A minibinder on the surface of a Nitratireductor porin

The surface covered by this binder was a patch of loops and neighbouring strands on a porin family protein from Nitratireductor sp. Aromatic and aliphatic side chains made up much of it, with a few acidic and polar groups among them. The binder was a helical protein of 80 residues. All structures and binding effects described here came from computation, and none was measured.

Target sequence: MRSLMLLFAGMLCATSAAHAADHDLSGPISPEQGKSSFSWTGAYIGATYAKNSIVDFDPTFILGPTTFTGGVQKLGVHAGYQIDMGRFSLGAEYEYMPLDMQFVDKGGIGPIPVYVEDAHALRARLGLNVDRVQIYGLAGMTYYKVNVGFADWKPNVGVGFDVAVTDHIILGAQYAHGWYNEFDGQPFEGKFDQYSVRLGYKF

Starting binder: DKIDKRVDLLMDLLKGKSAKEAHHVVIFLDLSEEEREKVIKRLAKRYGVEEKRTKMALAMKPNPEYAEEAEEIKKKLEAI

Co-folded model of the target and the binder:
Amino acid sequence: MRSLMLLFAGMLCATSAAHAADHDLSGPISPEQGKSSFSWTGAYIGATYAKNSIVDFDPTFILGPTTFTGGVQKLGVHAGYQIDMGRFSLGAEYEYMPLDMQFVDKGGIGPIPVYVEDAHALRARLGLNVDRVQIYGLAGMTYYKVNVGFADWKPNVGVGFDVAVTDHIILGAQYAHGWYNEFDGQPFEGKFDQYSVRLGYKF
Amino acid sequence: DKIDKRVDLLMDLLKGKSAKEAHHVVIFLDLSEEEREKVIKRLAKRYGVEEKRTKMALAMKPNPEYAEEAEEIKKKLEAI
């Protein structure tokens, strides 16, 4: 009777010591392994390198109906905030793009001294989260300013993806499409397309 | 003063022209920045368009179809 109880006590102590030894052996050898998953929640800021293009048709142009085009590659900035809700993230984002995009008269001799100076985009962001990858959609309004005095807010939509290459560094690609059937009270009809790569820092 | 006189003469010489004709002619003229701003206001008012539409039209390339007409007006402006 007494020898069996000592054997059970020894076995229980050995299992407790093994459990404690496992706990002690799990010391902080890998600094990152204390985290269970990456979170998209928080503010972020970054650079946007974009290929921008516009097609603008003015059916009532004083000199006759005319199509204008433009295209530039420019470096802009973006900033936003999103909340990681598990499978989805919801956020808002601002983008500034210094276009200086010169118009060309389609079918004309060449470029004219008319520029889209810059664009300011305000967008809602909705993403699908898969580990460190997010595939997202955007919808919002962009303010375009033209050097001859035209300016307006027009709708845009976009799609893209981001990869959190570290807990803070975000690399991504995006496509955005804007359109209008009038601009600054004028019967201008047009579209704006943007393909971009992005490098961001998440706080 | 001289600028206002030239602008007044130009607007008088453009009397009776359509919006299209007047804007095409003005594109040929070498206007100073001050003259250009005054002409933009006067053209826009005459033809009932916004100033920025006139400003954009006047930034376009010259159309050779209007070159002879514009040269006649340019000579009259140079006479004062």

Each design applied one or more swaps to the working design, the best binder up to that point, and was compared with it.

1. With T54->F, the predicted complex seemed far more loosely bound. The threonine, in binder helix 4, had only grazed target I62. The variant could not be placed reliably, perhaps because a phenyl ring was too large for the space.

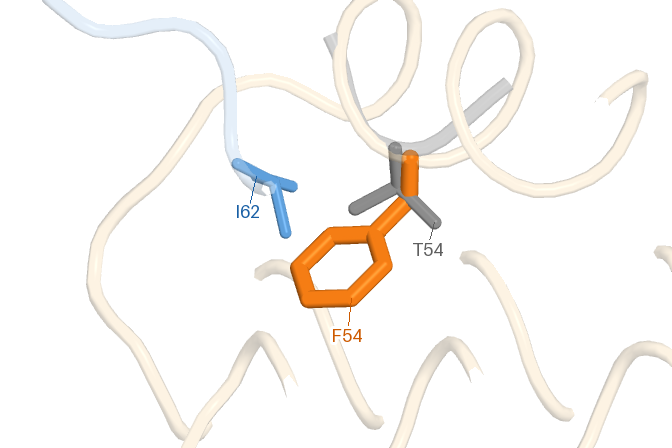
T54->F beside target I62, with the old side chain in gray, the new one in orange and the target in blue. Only one of the repeated predictions is pictured each time, with dashes for its possible hydrogen bonds; the description keeps to bonds found in a majority of the models.

2. When K20->D was applied to helix 2, predicted binding stayed flat. The lysine had rested against target L63, whereas the aspartate just brushed I62 and L63. Tolerance of a charge reversal suggested a peripheral position. The lysine was retained.

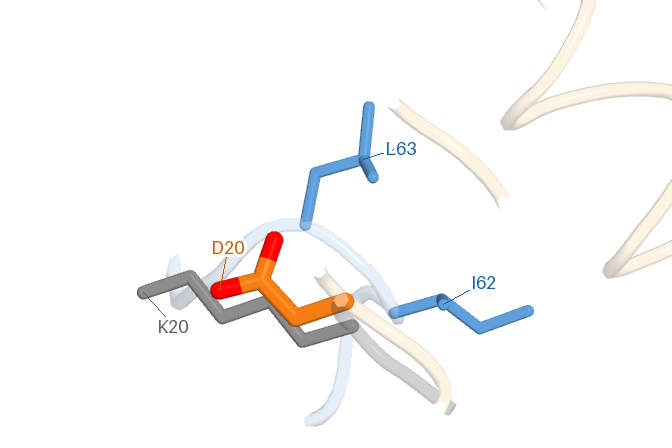
K20->D with target I62 and L63.

3. The computed effect of M56->P was a large drop in target engagement. The methionine had lain among target F68, V114, V148 and F150. No dependable complex emerged, plausibly because proline both shortened this hydrophobic side chain and disrupted the backbone hydrogen bonding of helix 4.

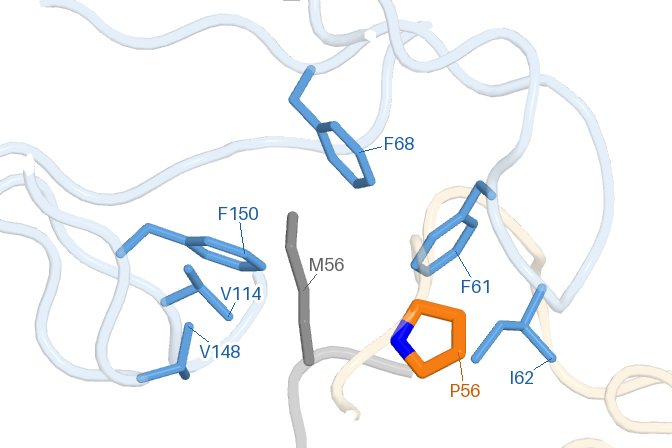
M56->P laid onto the earlier design's pose, with target F61, F68, V114, V148 and F150.

4. Per the model, K55->A probably impaired recognition. This helix 4 lysine had leaned on target V148, presumably through its hydrocarbon stem. Alanine may have been too short to substitute, although the variant's position was too uncertain to tell.

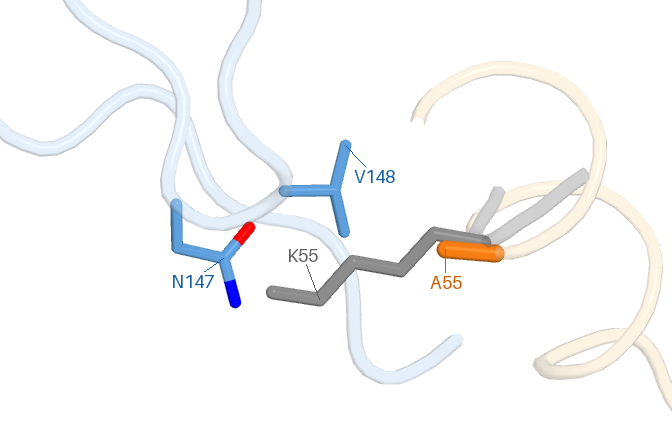
K55->A with target N147 and V148.

5. With K20->A, I27->M and M60->F together, the modelled complex seemed much looser. All three original residues had touched target L63, and M60, in the loop after helix 4, had also met F61, F68 and I112. No trustworthy arrangement was found, and no single swap could be blamed.

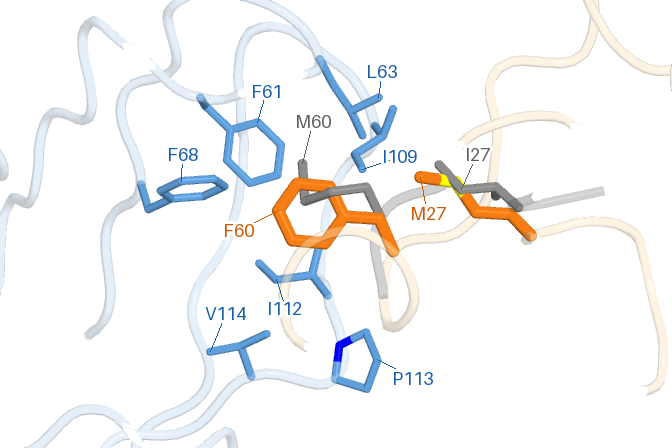
M60->F and I27->M with target F61, L63, F68 and I112.

6. When K52->I was applied to helix 4, predicted binding went down. The lysine had lain against target F150 and formed a salt bridge with D184. Isoleucine could offer a nonpolar surface but no charge, a likely reason for the loss, though its contacts remained unresolved.

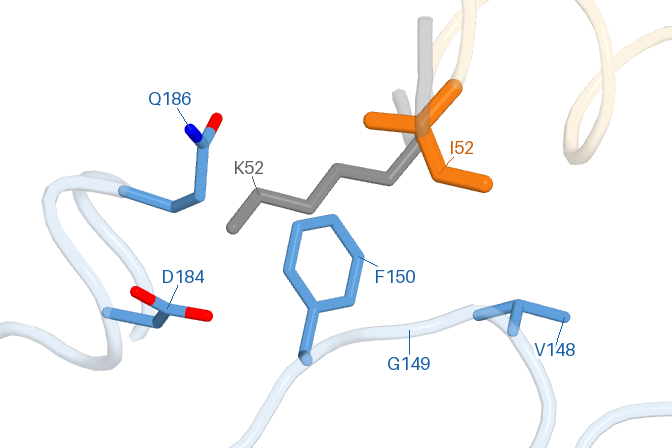
K52->I with target F150, D184 and Q186.

7. For H23->L, computed engagement fell far below that of the working design. The histidine, in helix 2, had rested on target I62. Leucine would ordinarily suit such a neighbour, yet the variant found no convincing placement, and the contacts did not explain why.

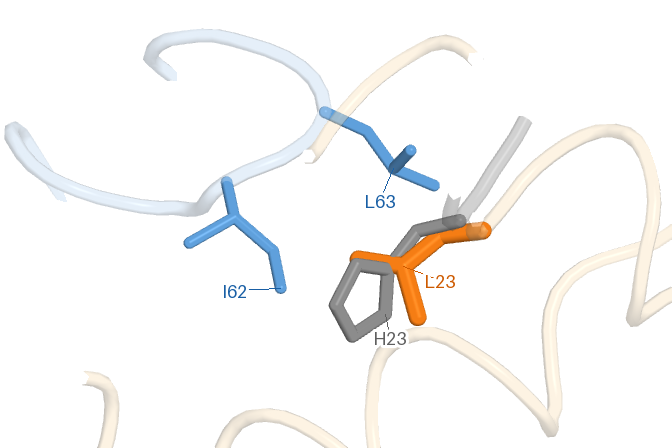
H23->L with target I62 and L63.

8. According to the model, R53->L probably weakened recognition. From helix 4, the arginine had formed a salt bridge with target D58, hydrogen-bonded to T60 and Q186, and lain against F150. Leucine could supply none of those polar bonds, which may be why the docking became uncertain.

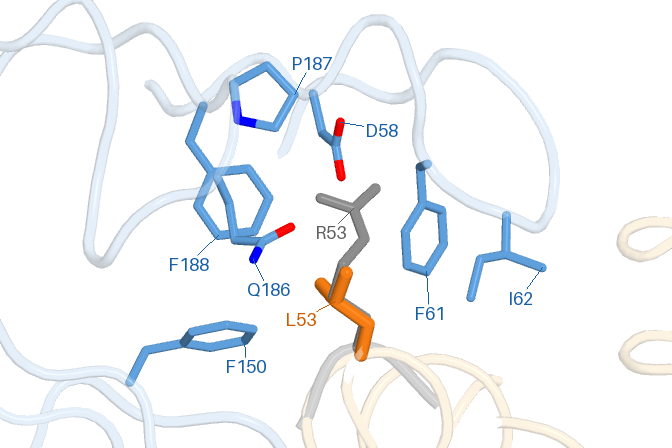
R53->L with target D58, F150, Q186 and F188.

9. With I27->A, the predicted complex seemed more loosely bound and had no well-defined geometry. The isoleucine had touched target L63 from helix 2. Trimming it to a methyl group may have uncovered that leucine or loosened the binder's own core.

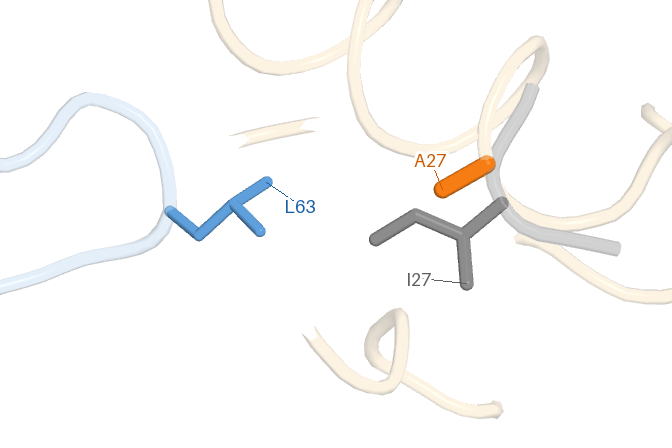
I27->A with target L63.

10. When I3->T was applied to helix 1, expected binding held level. Neither residue made lasting contact with the target, consistent with a position outside the interface. The starting sequence remained the working design.

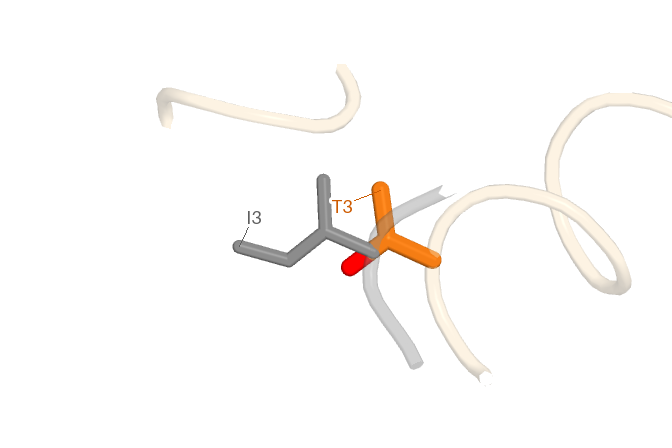
I3->T, with no target residue close enough to be drawn.

11. The computed effect of K61->L was improved engagement. In the loop after helix 4, the lysine had rested on target I109. Leucine only skimmed I109, P111 and I112, while binder M56 picked up target F61. Such light contacts hardly explained the gain, but an uncharged side chain may have suited this nonpolar loop better. The swap was carried forward.

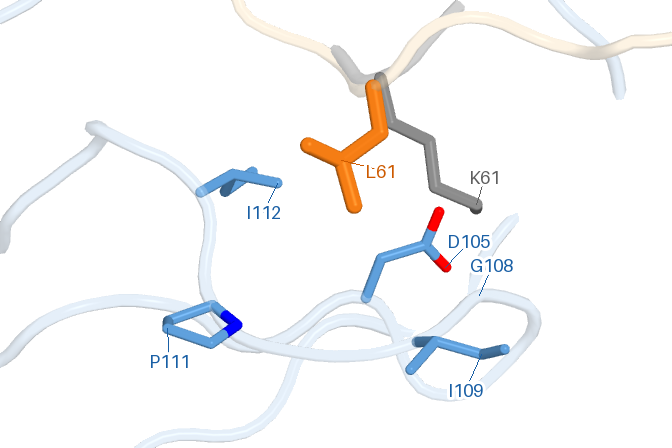
K61->L with target I109, P111 and I112.

12. Per the model, A57->L probably impaired recognition severely. The alanine, in helix 4, had nestled against target F61, I62 and L63. The variant could not be docked with confidence, suggesting that a methyl group already filled the available room.

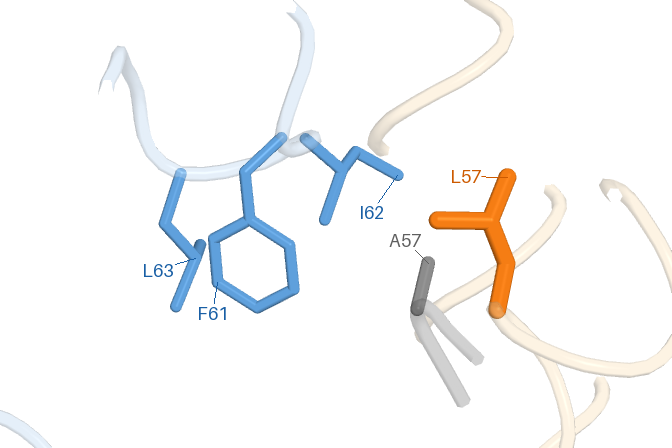
A57->L with target F61, I62 and L63.

13. With K55->R, A57->V and L61->F combined, the predicted complex seemed far looser, and its arrangement was unclear. The swaps altered the binder's contacts with target V148, the F61 to L63 stretch and the I109 loop, respectively. Crowding at position 57 would fit the preceding design, but the effects could not be separated.

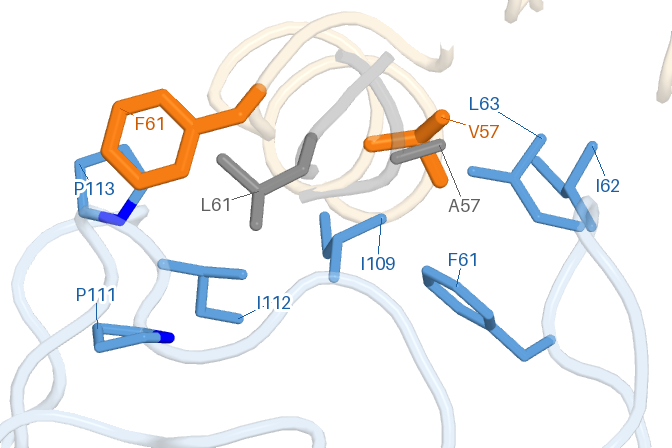
A57->V and L61->F with target F61, I62, L63, I109, P111 and I112.

14. When K52->Q was applied, predicted binding went down sharply. Glutamine kept the contact with target F150 and touched G149, but the salt bridge to D184 was gone. Since both a polar and a nonpolar neutral replacement had fared poorly, the positive charge appeared to matter.

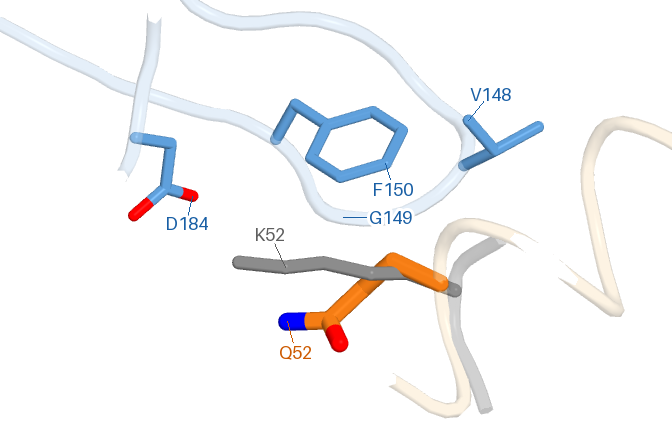
K52->Q with target G149, F150 and D184.

15. For L61->Y, computed engagement was greatly improved. Where leucine had only skimmed the target loop, tyrosine lay along I109, G110, P111 and I112 and hydrogen-bonded to the backbone of P111. Binder M56 also traded target V148 for F103. A broad ring with a polar tip seemed well matched to a nonpolar loop with accessible backbone. This became the working design.

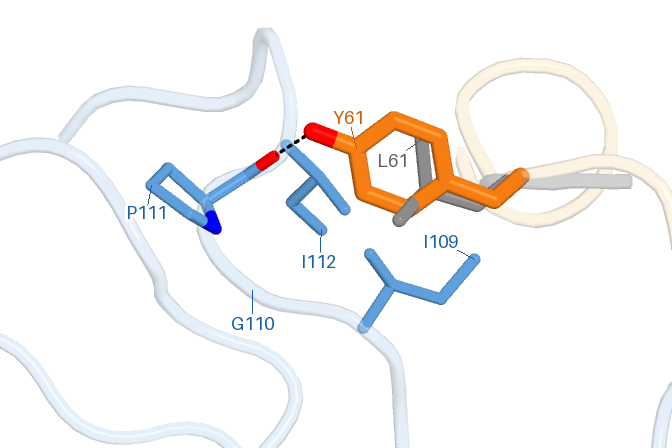
L61->Y with target I109, G110, P111 and I112.

16. In the model, A59->F probably left recognition intact. The alanine, in helix 4, had touched target P113, and phenylalanine reached V114 and V148 as well. Binder M56 lost its contact with target F61, however, which may have offset the added surface. The working design stayed as it was.

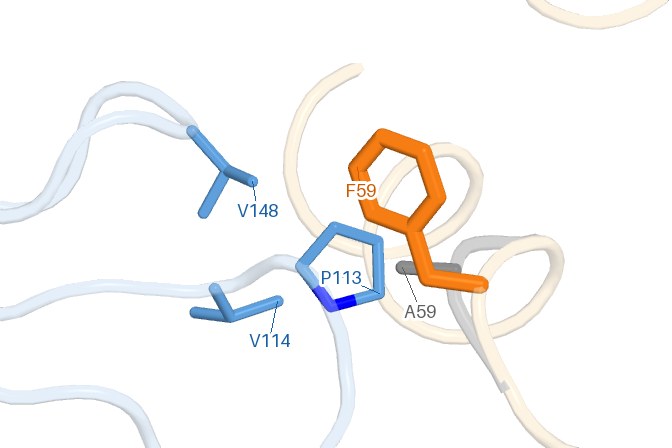
A59->F with target P113, V114 and V148.

17. With K52->R, M56->V and A59->F together, the predicted complex seemed more tightly bound. Arginine preserved the contact with target F150 and the D184 salt bridge, adding hydrogen bonds to the backbones of G149 and D184. Valine kept F61 and V114, gave up F68 and F103, and regained V148. Phenylalanine covered P113 and V114, and binder R53 reached target F188. Because A59->F alone had been neutral, the gain probably required at least one of its companions. All three were carried forward.

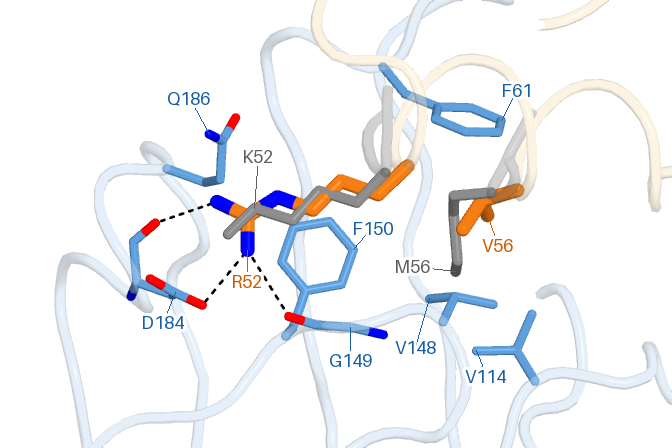
M56->V and K52->R with target F61, V114, V148, G149, F150 and D184.

18. When R52->F, V56->L and F59->D were applied together, predicted binding dropped steeply. Position 52 still touched target F150 but lost its salt bridge and hydrogen bonds, position 56 lost V148, and position 59 lost V114. Nearby, binder E50 released target Q186, and R53 parted from F188 and the T60 backbone. Losing the charge at 52 fitted the earlier results, though no swap was isolated.

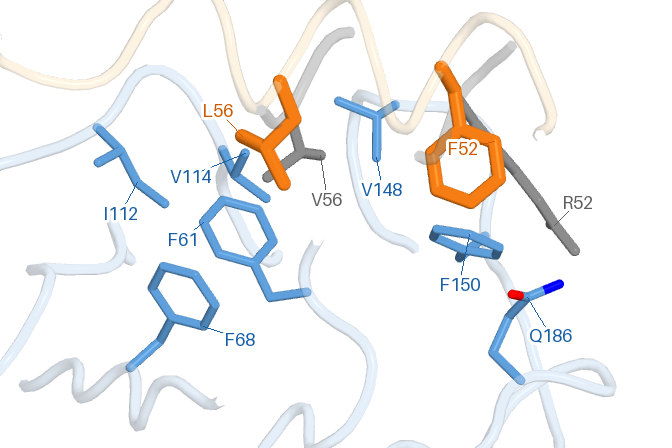
V56->L and R52->F with target F61, V114, V148 and F150.

Design 17 was the best overall, differing from the start by K52->R, M56->V, A59->F and K61->Y. It was predicted to bind far better than the starting binder, with a confidently modelled interface.

Final binder: DKIDKRVDLLMDLLKGKSAKEAHHVVIFLDLSEEEREKVIKRLAKRYGVEERRTKVALFMYPNPEYAEEAEEIKKKLEAI

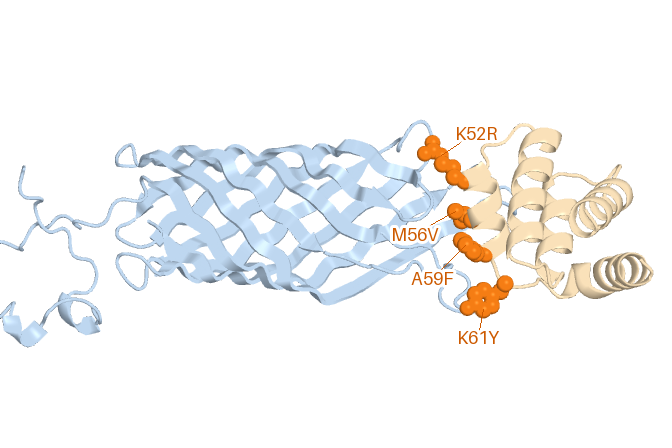
The whole final complex, with the target in pale blue, the binder in pale orange and the side chains changed from the start as orange spheres.

The predictions favored a binder that gripped this target mainly through helix 4 and the loop after it. Positive side chains were preferred at binder positions 52 and 53, where arginines paired with target D184 and D58 and added hydrogen bonds. Beside them lay a nonpolar face: valine or methionine at 56 against target F61 and V114, a small alanine at 57 against F61 to L63, and methionine at 60, though that residue was never varied alone. Position 59 accepted alanine or phenylalanine. Tyrosine at 61, covering target I109 to I112 and bonding to the backbone, gave the largest predicted gain from a single swap.

The predictions also favored keeping binder H23, I27 and K55, whereas positions 3 and 20 tolerated the swaps made there alone. The changes to avoid were neutral residues at 52 or 53, added bulk at 54 or 57, and proline at 56.